The target is a carrier domain-containing protein from Bacillus: MLDTNNQFIEEKITQIVREVLETNDEINKQLELSELGMDSLASINLIVELEDAFDIVFNDNELLFENFSTIENIIKQIEKLQKNKINN

The starting binder is a nanobody (VHH): QVQLQESGGGLVQPGGSLRLSCAASGSISRINIMGWYRQTPGNQRELVATILNGFFIDYADSLKGRFTISRENAENTVYLQMNSLKPEDTAIYYCKYIRALRRRGLASYWGQGTQVTVSS

The site is mostly helical. Target residues L41, I44, I47 and V48 form a hydrophobic surface that extends to L63, L64, F65 and F68, with S40 and S43 alongside and acidic E19, E49, E51 and D52 nearby. The nanobody meets it with all three CDRs. Numbering is sequential along each chain, without an antibody scheme. The structures are models, so every effect on binding is a prediction rather than a measurement.

## Candidate 1: R103->K

Against the target, the R103->K variant is predicted to perform on par with the starting design, and is not kept. In CDR3, either side chain only grazes target E49, and the positive charge is preserved.

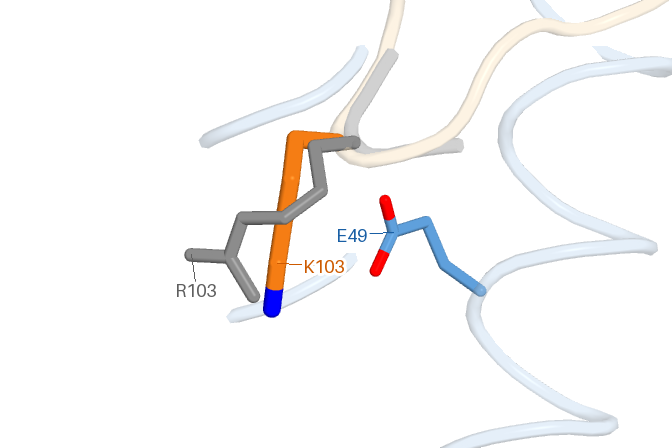
R103->K near target E49, with the old side chain gray, the new one orange and target residues blue. Throughout, dashed lines are the polar contacts of just the one model drawn; the text goes by what most predictions agree on, which may be fewer bonds.

## Candidate 2: N53->I and A100->L

With N53->I and A100->L, the modeled complex weakens sharply. Originally, N53 in CDR2 rests on target L63, and A100 in CDR3 on target I44 and V48. The variant cannot be placed reliably, so neither mutation can be singled out.

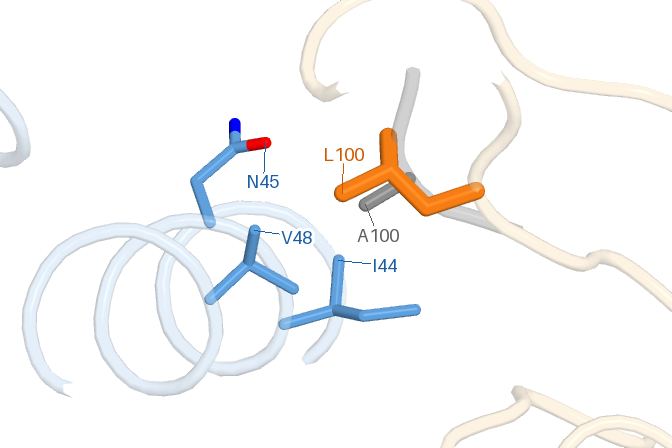
A100->L with target I44, N45 and V48.

## Candidate 3: I31->N and I33->F

Next come I31->N and I33->F, and this binder is predicted to bind far more weakly than the starting design. The CDR1 isoleucines together cover target S40, L41, I44 and I47. Added polarity and bulk could both disturb that fit, but the variant's position is too uncertain to tell.

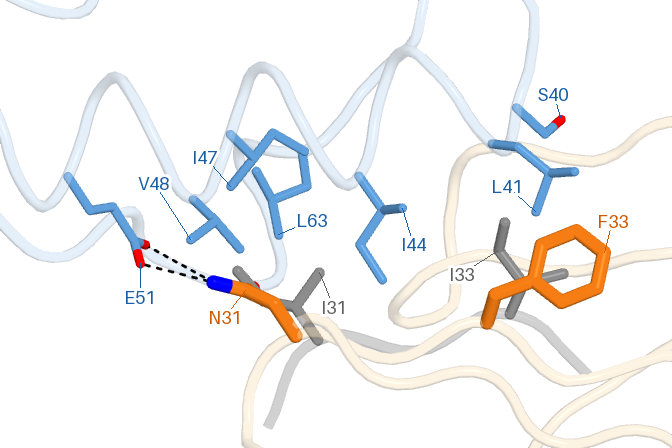
I31->N and I33->F around target S40, L41, I44 and I47.

## Candidate 4: L52->V

Once L52->V is introduced, predicted binding becomes weaker. This CDR2 leucine lies against target S43 and I44, whereas valine meets only S40. The shorter side chain probably cannot reach the hydrophobic surface.

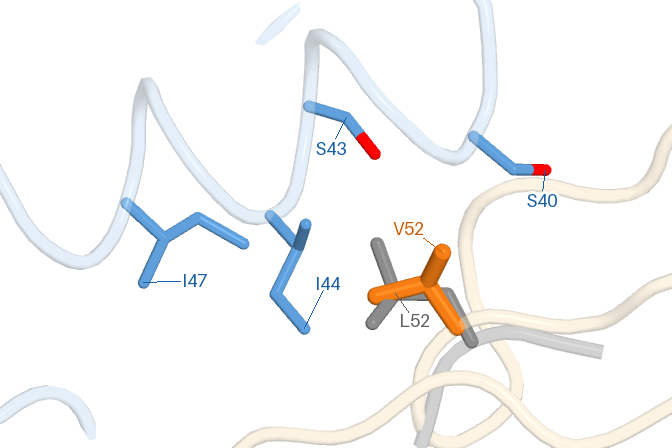
L52->V with target S40, S43, I44 and I47.

## Candidate 5: G54->N

The G54->N variant is predicted to outperform the starting design and becomes the best design so far. Neither residue makes lasting contact with the target. Nearby, binder F56 trades target F68 for D39, and binder N53 leaves target L63. CDR2 may settle differently, but the contacts do not explain the gain.

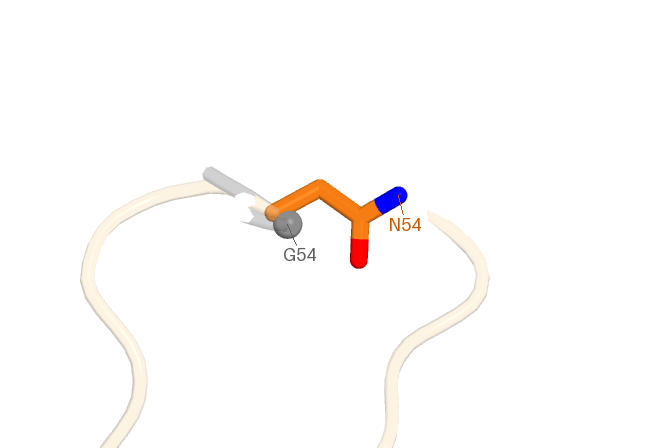
G54->N, with no target residue close enough to draw.

## Candidate 6: F55->Y

Owing to F55->Y, the modeled complex weakens. In the best design so far, this CDR2 ring touches target I47, L63, L64 and F65. Tyrosine hydrogen-bonds to the L63 backbone but gives up I47 and F65, suggesting that the polar bond is a poor exchange for hydrophobic packing.

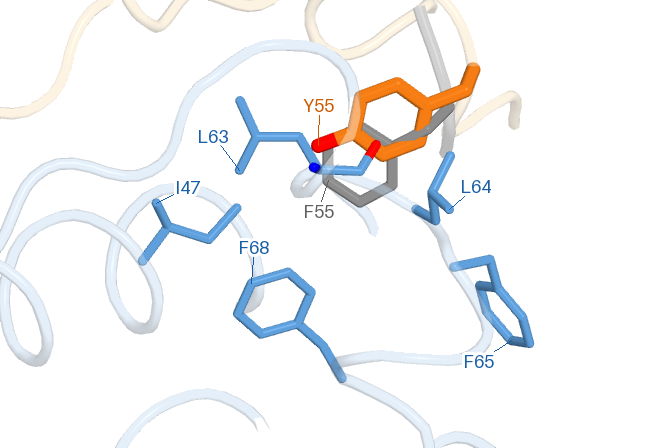
F55->Y among target I47, L63, L64, F65 and F68.

## Candidate 7: L52->Y and F55->G

Combining L52->Y and F55->G gives a binder predicted to bind far more weakly than the best design so far. Binder Y52 keeps target I44 and hydrogen-bonds to S43 and the S40 backbone, while glycine abandons all the packing of binder F55. Losing the ring is a plausible cause, though the two effects cannot be separated.

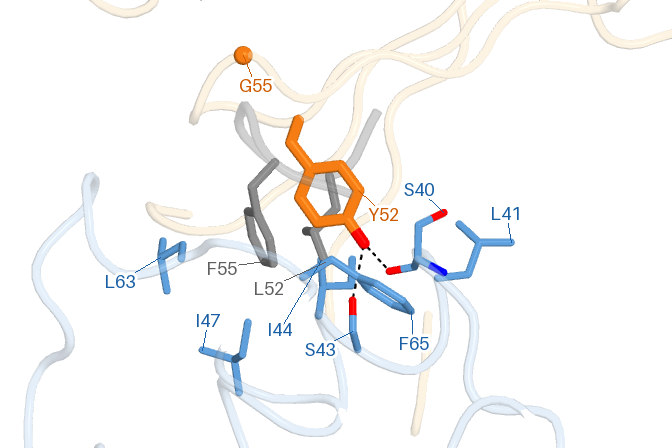
L52->Y and F55->G near target S40, S43, I44, L63 and F65.

## Candidate 8: R102->S

With R102->S, predicted binding becomes neither tighter nor weaker, and the mutation is not kept. Serine loses the salt bridge from this CDR3 position to target D52. That bridge may be worth little, or small packing shifts elsewhere may offset its loss.

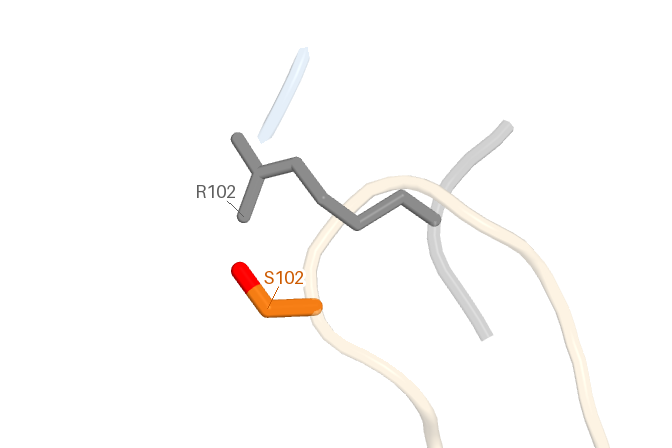
R102->S, with the old binder laid onto the new pose and no target residue close enough to draw.

## Candidate 9: F55->I and D58->S

The variant with F55->I and D58->S is predicted to perform worse than the best design so far. Isoleucine retains target L63, L64 and F65 but misses I47. Serine loses the hydrogen bonds from binder D58 to the side chain and backbone of target S40. Either loss could matter.

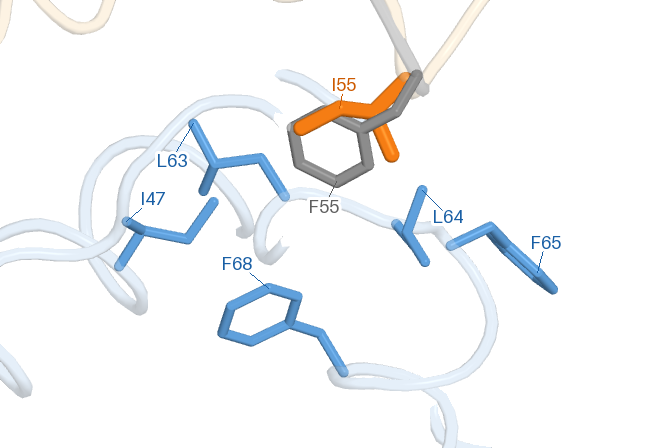
F55->I among target I47, L63, L64, F65 and F68.

## Candidate 10: F56->M

Owing to F56->M, the modeled complex strengthens, giving a new best design so far. In CDR2, methionine keeps the ring's contacts with target S40, S43 and F65 and drops D39. Its flexible chain may suit this partly polar spot better, though no added contact accounts for the gain.

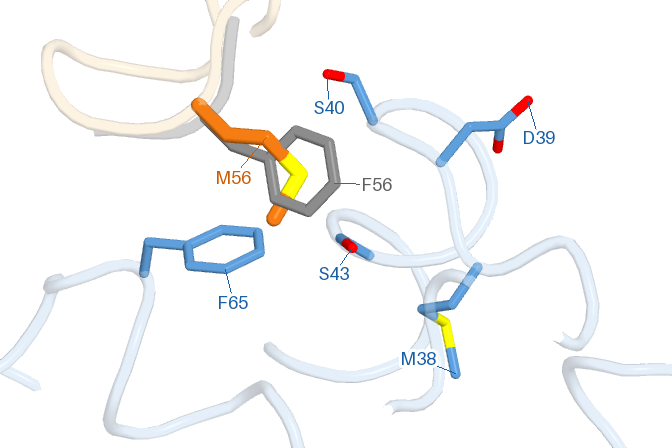
F56->M with target D39, S40, S43 and F65.

## Candidate 11: I31->L and G105->V

Next are I31->L and G105->V. This binder is predicted to bind more strongly than the best design so far, and both mutations carry forward. Leucine keeps target I44 and I47 and also reaches L63. In CDR3, glycine brushes target N45, while valine makes no lasting contact. Elsewhere, the binder's M56 backbone gains a hydrogen bond to target S40. The broader leucine packing may help, but neither mutation is tested alone.

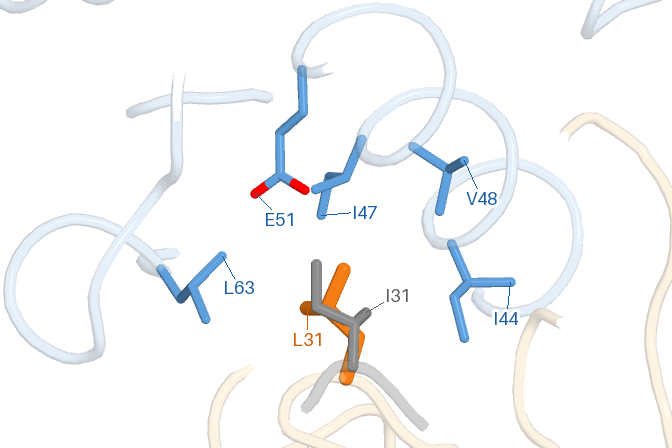
I31->L with target I44, I47 and L63.

## Candidate 12: I33->F

Once I33->F is introduced alone, predicted binding becomes far weaker. The ring keeps target S40 and L41 but loses I44, and the salt bridge from binder R103 to target E49 disappears. The ring is probably too bulky here, which may also have contributed in candidate 3.

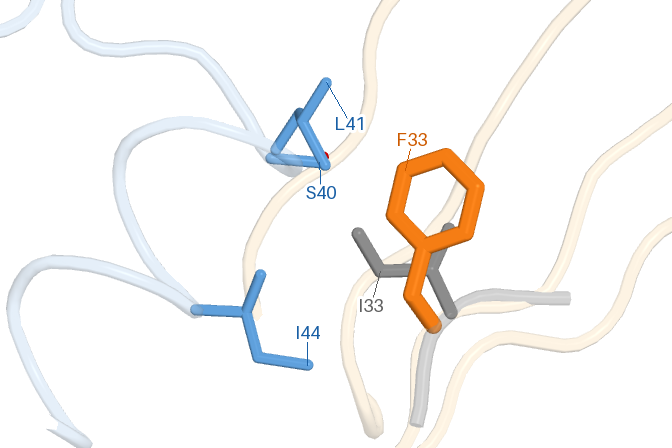
I33->F with target S40, L41 and I44.

## Candidate 13: R30->L

The R30->L variant is predicted to perform worse than the best design so far. This CDR1 arginine forms a salt bridge with target E51, rests on V57 and hydrogen-bonds to the F58 backbone. Leucine only skims target F58 and D60, apparently lacking the reach and polar tip this spot needs.

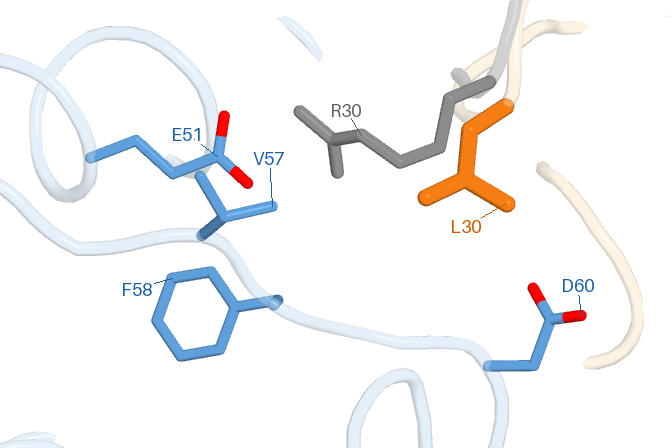
R30->L near target E51, V57, F58 and D60.

## Candidate 14: R30->L and I33->F

With R30->L and I33->F together, the modeled complex weakens greatly. Both earlier losses recur: the salt bridge to target E51 and the packing of position 33 on target I44. Judging from the single mutations, I33->F probably costs more.

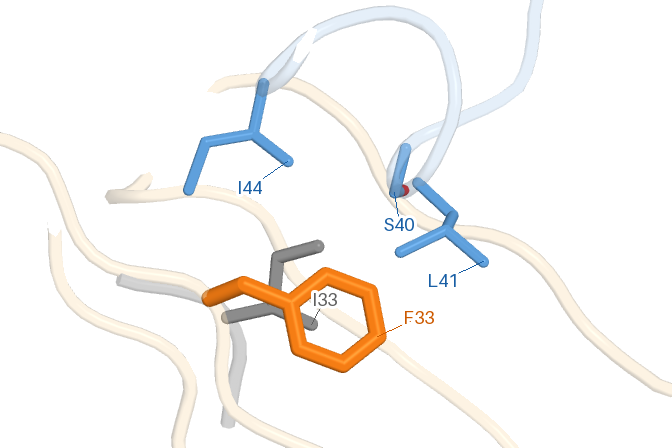
I33->F in the double mutant, with target S40, L41 and I44.

## Candidate 15: A100->W

Next is A100->W, predicted to bind more weakly than the best design so far. Tryptophan presses against target I44 and V48, which alanine by now only grazes. However, binder R30, L31 and R104 lose packing on target V57, L63 and E19, respectively. The large ring may nudge the binder out of position.

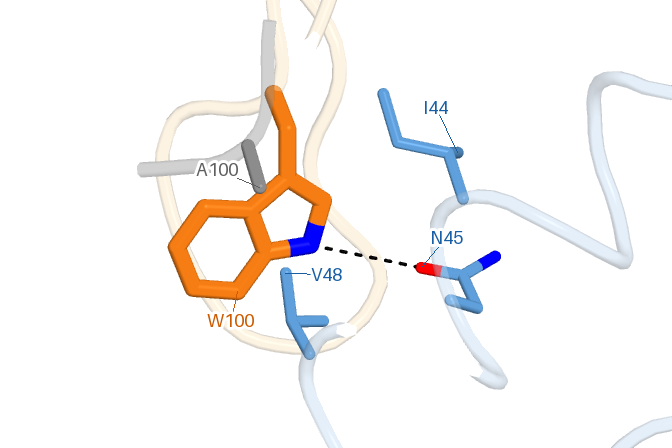
A100->W with target I44, N45 and V48.

## Candidate 16: L31->F

Once L31->F is introduced, predicted binding becomes much weaker. Phenylalanine keeps target I44 and I47 but exchanges L63 for V48 and E51, and binder R30 slips off target V57. A rigid ring seems to fit poorly despite its new contacts.

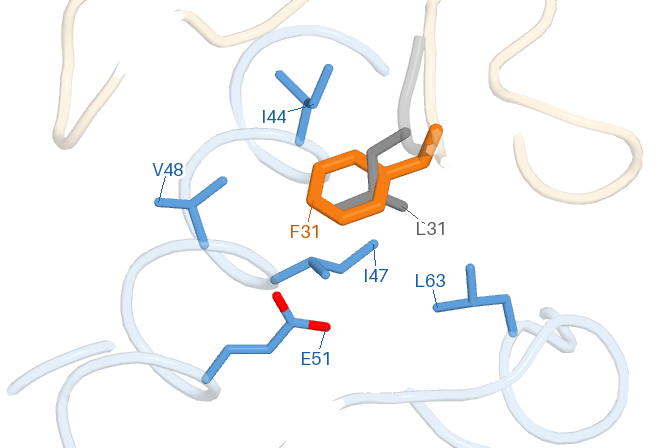
L31->F among target I44, I47, V48, E51 and L63.

## Candidate 17: R104->K

The R104->K variant is predicted to match the best design so far, and is not kept. This CDR3 arginine forms salt bridges with target E19 and E49, while lysine merely rests against E49. Positive charge near the acids may be enough.

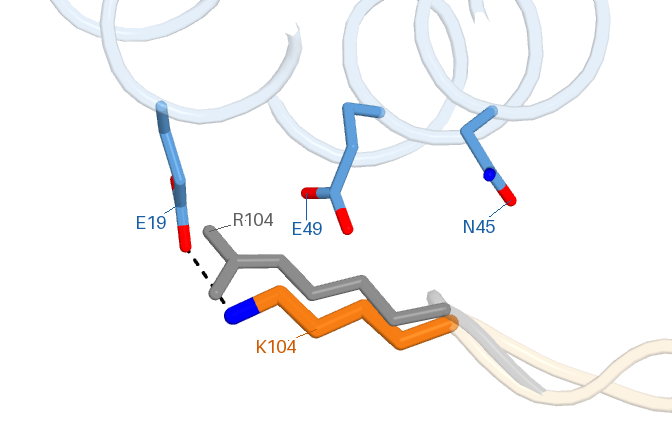
R104->K near target E19, N45 and E49.

## Candidate 18: L31->Y

Owing to L31->Y, the modeled complex weakens. Tyrosine keeps target I44, I47 and L63 and hydrogen-bonds to E51, but binder R30 loses both its E51 salt bridge and its V57 contact. As with phenylalanine, the ring seems to crowd its neighbor.

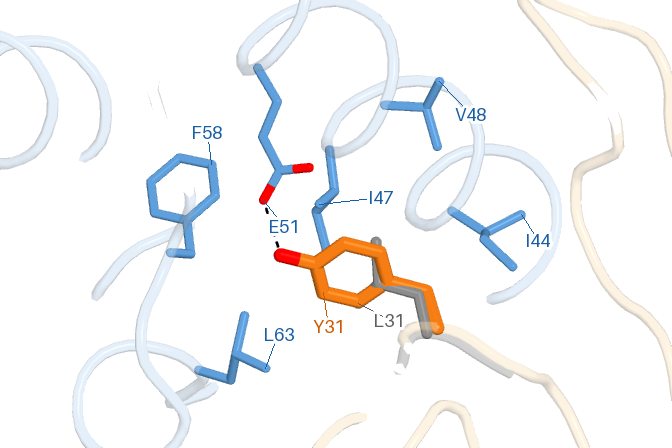
L31->Y among target I44, I47, E51, F58 and L63.

## What this target wants

The best design overall is candidate 11, carrying I31->L, G54->N, F56->M and G105->V. Its interface is modeled with confidence, and it is predicted to bind far better than the start: QVQLQESGGGLVQPGGSLRLSCAASGSISRLNIMGWYRQTPGNQRELVATILNNFMIDYADSLKGRFTISRENAENTVYLQMNSLKPEDTAIYYCKYIRALRRRVLASYWGQGTQVTVSS

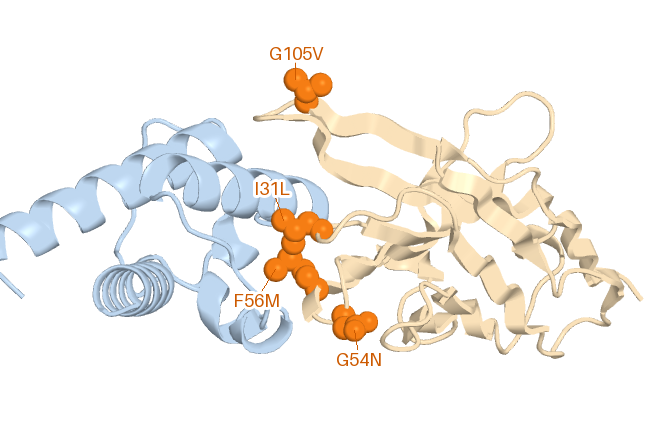
The final complex, with the target pale blue, the binder pale orange and side chains that differ from the start as orange spheres.

The predictions favor medium-sized aliphatic side chains over the hydrophobic surface around target I44: leucine at binder positions 31 and 52, and isoleucine at 33. They favor phenylalanine at 55 against target L63 and L64, methionine at 56 against target S43 and F65, and asparagine over glycine at 54, for unclear reasons.

Among the polar contacts, the clearest preference is for binder R30, which ties down target E51 and the F58 backbone. Binder D58 holds target S40, though it is never changed alone. CDR3 faces the target's acids with basic residues but tolerates a single swap to serine at 102 or to lysine at 103 or 104.

The predictions argue against aromatic rings at 31 and 33, tryptophan at 100, a shorter side chain at 52, a hydroxyl on the ring at 55 and leucine in place of R30. On this surface, an added contact appears to be worth little if it disturbs the existing fit.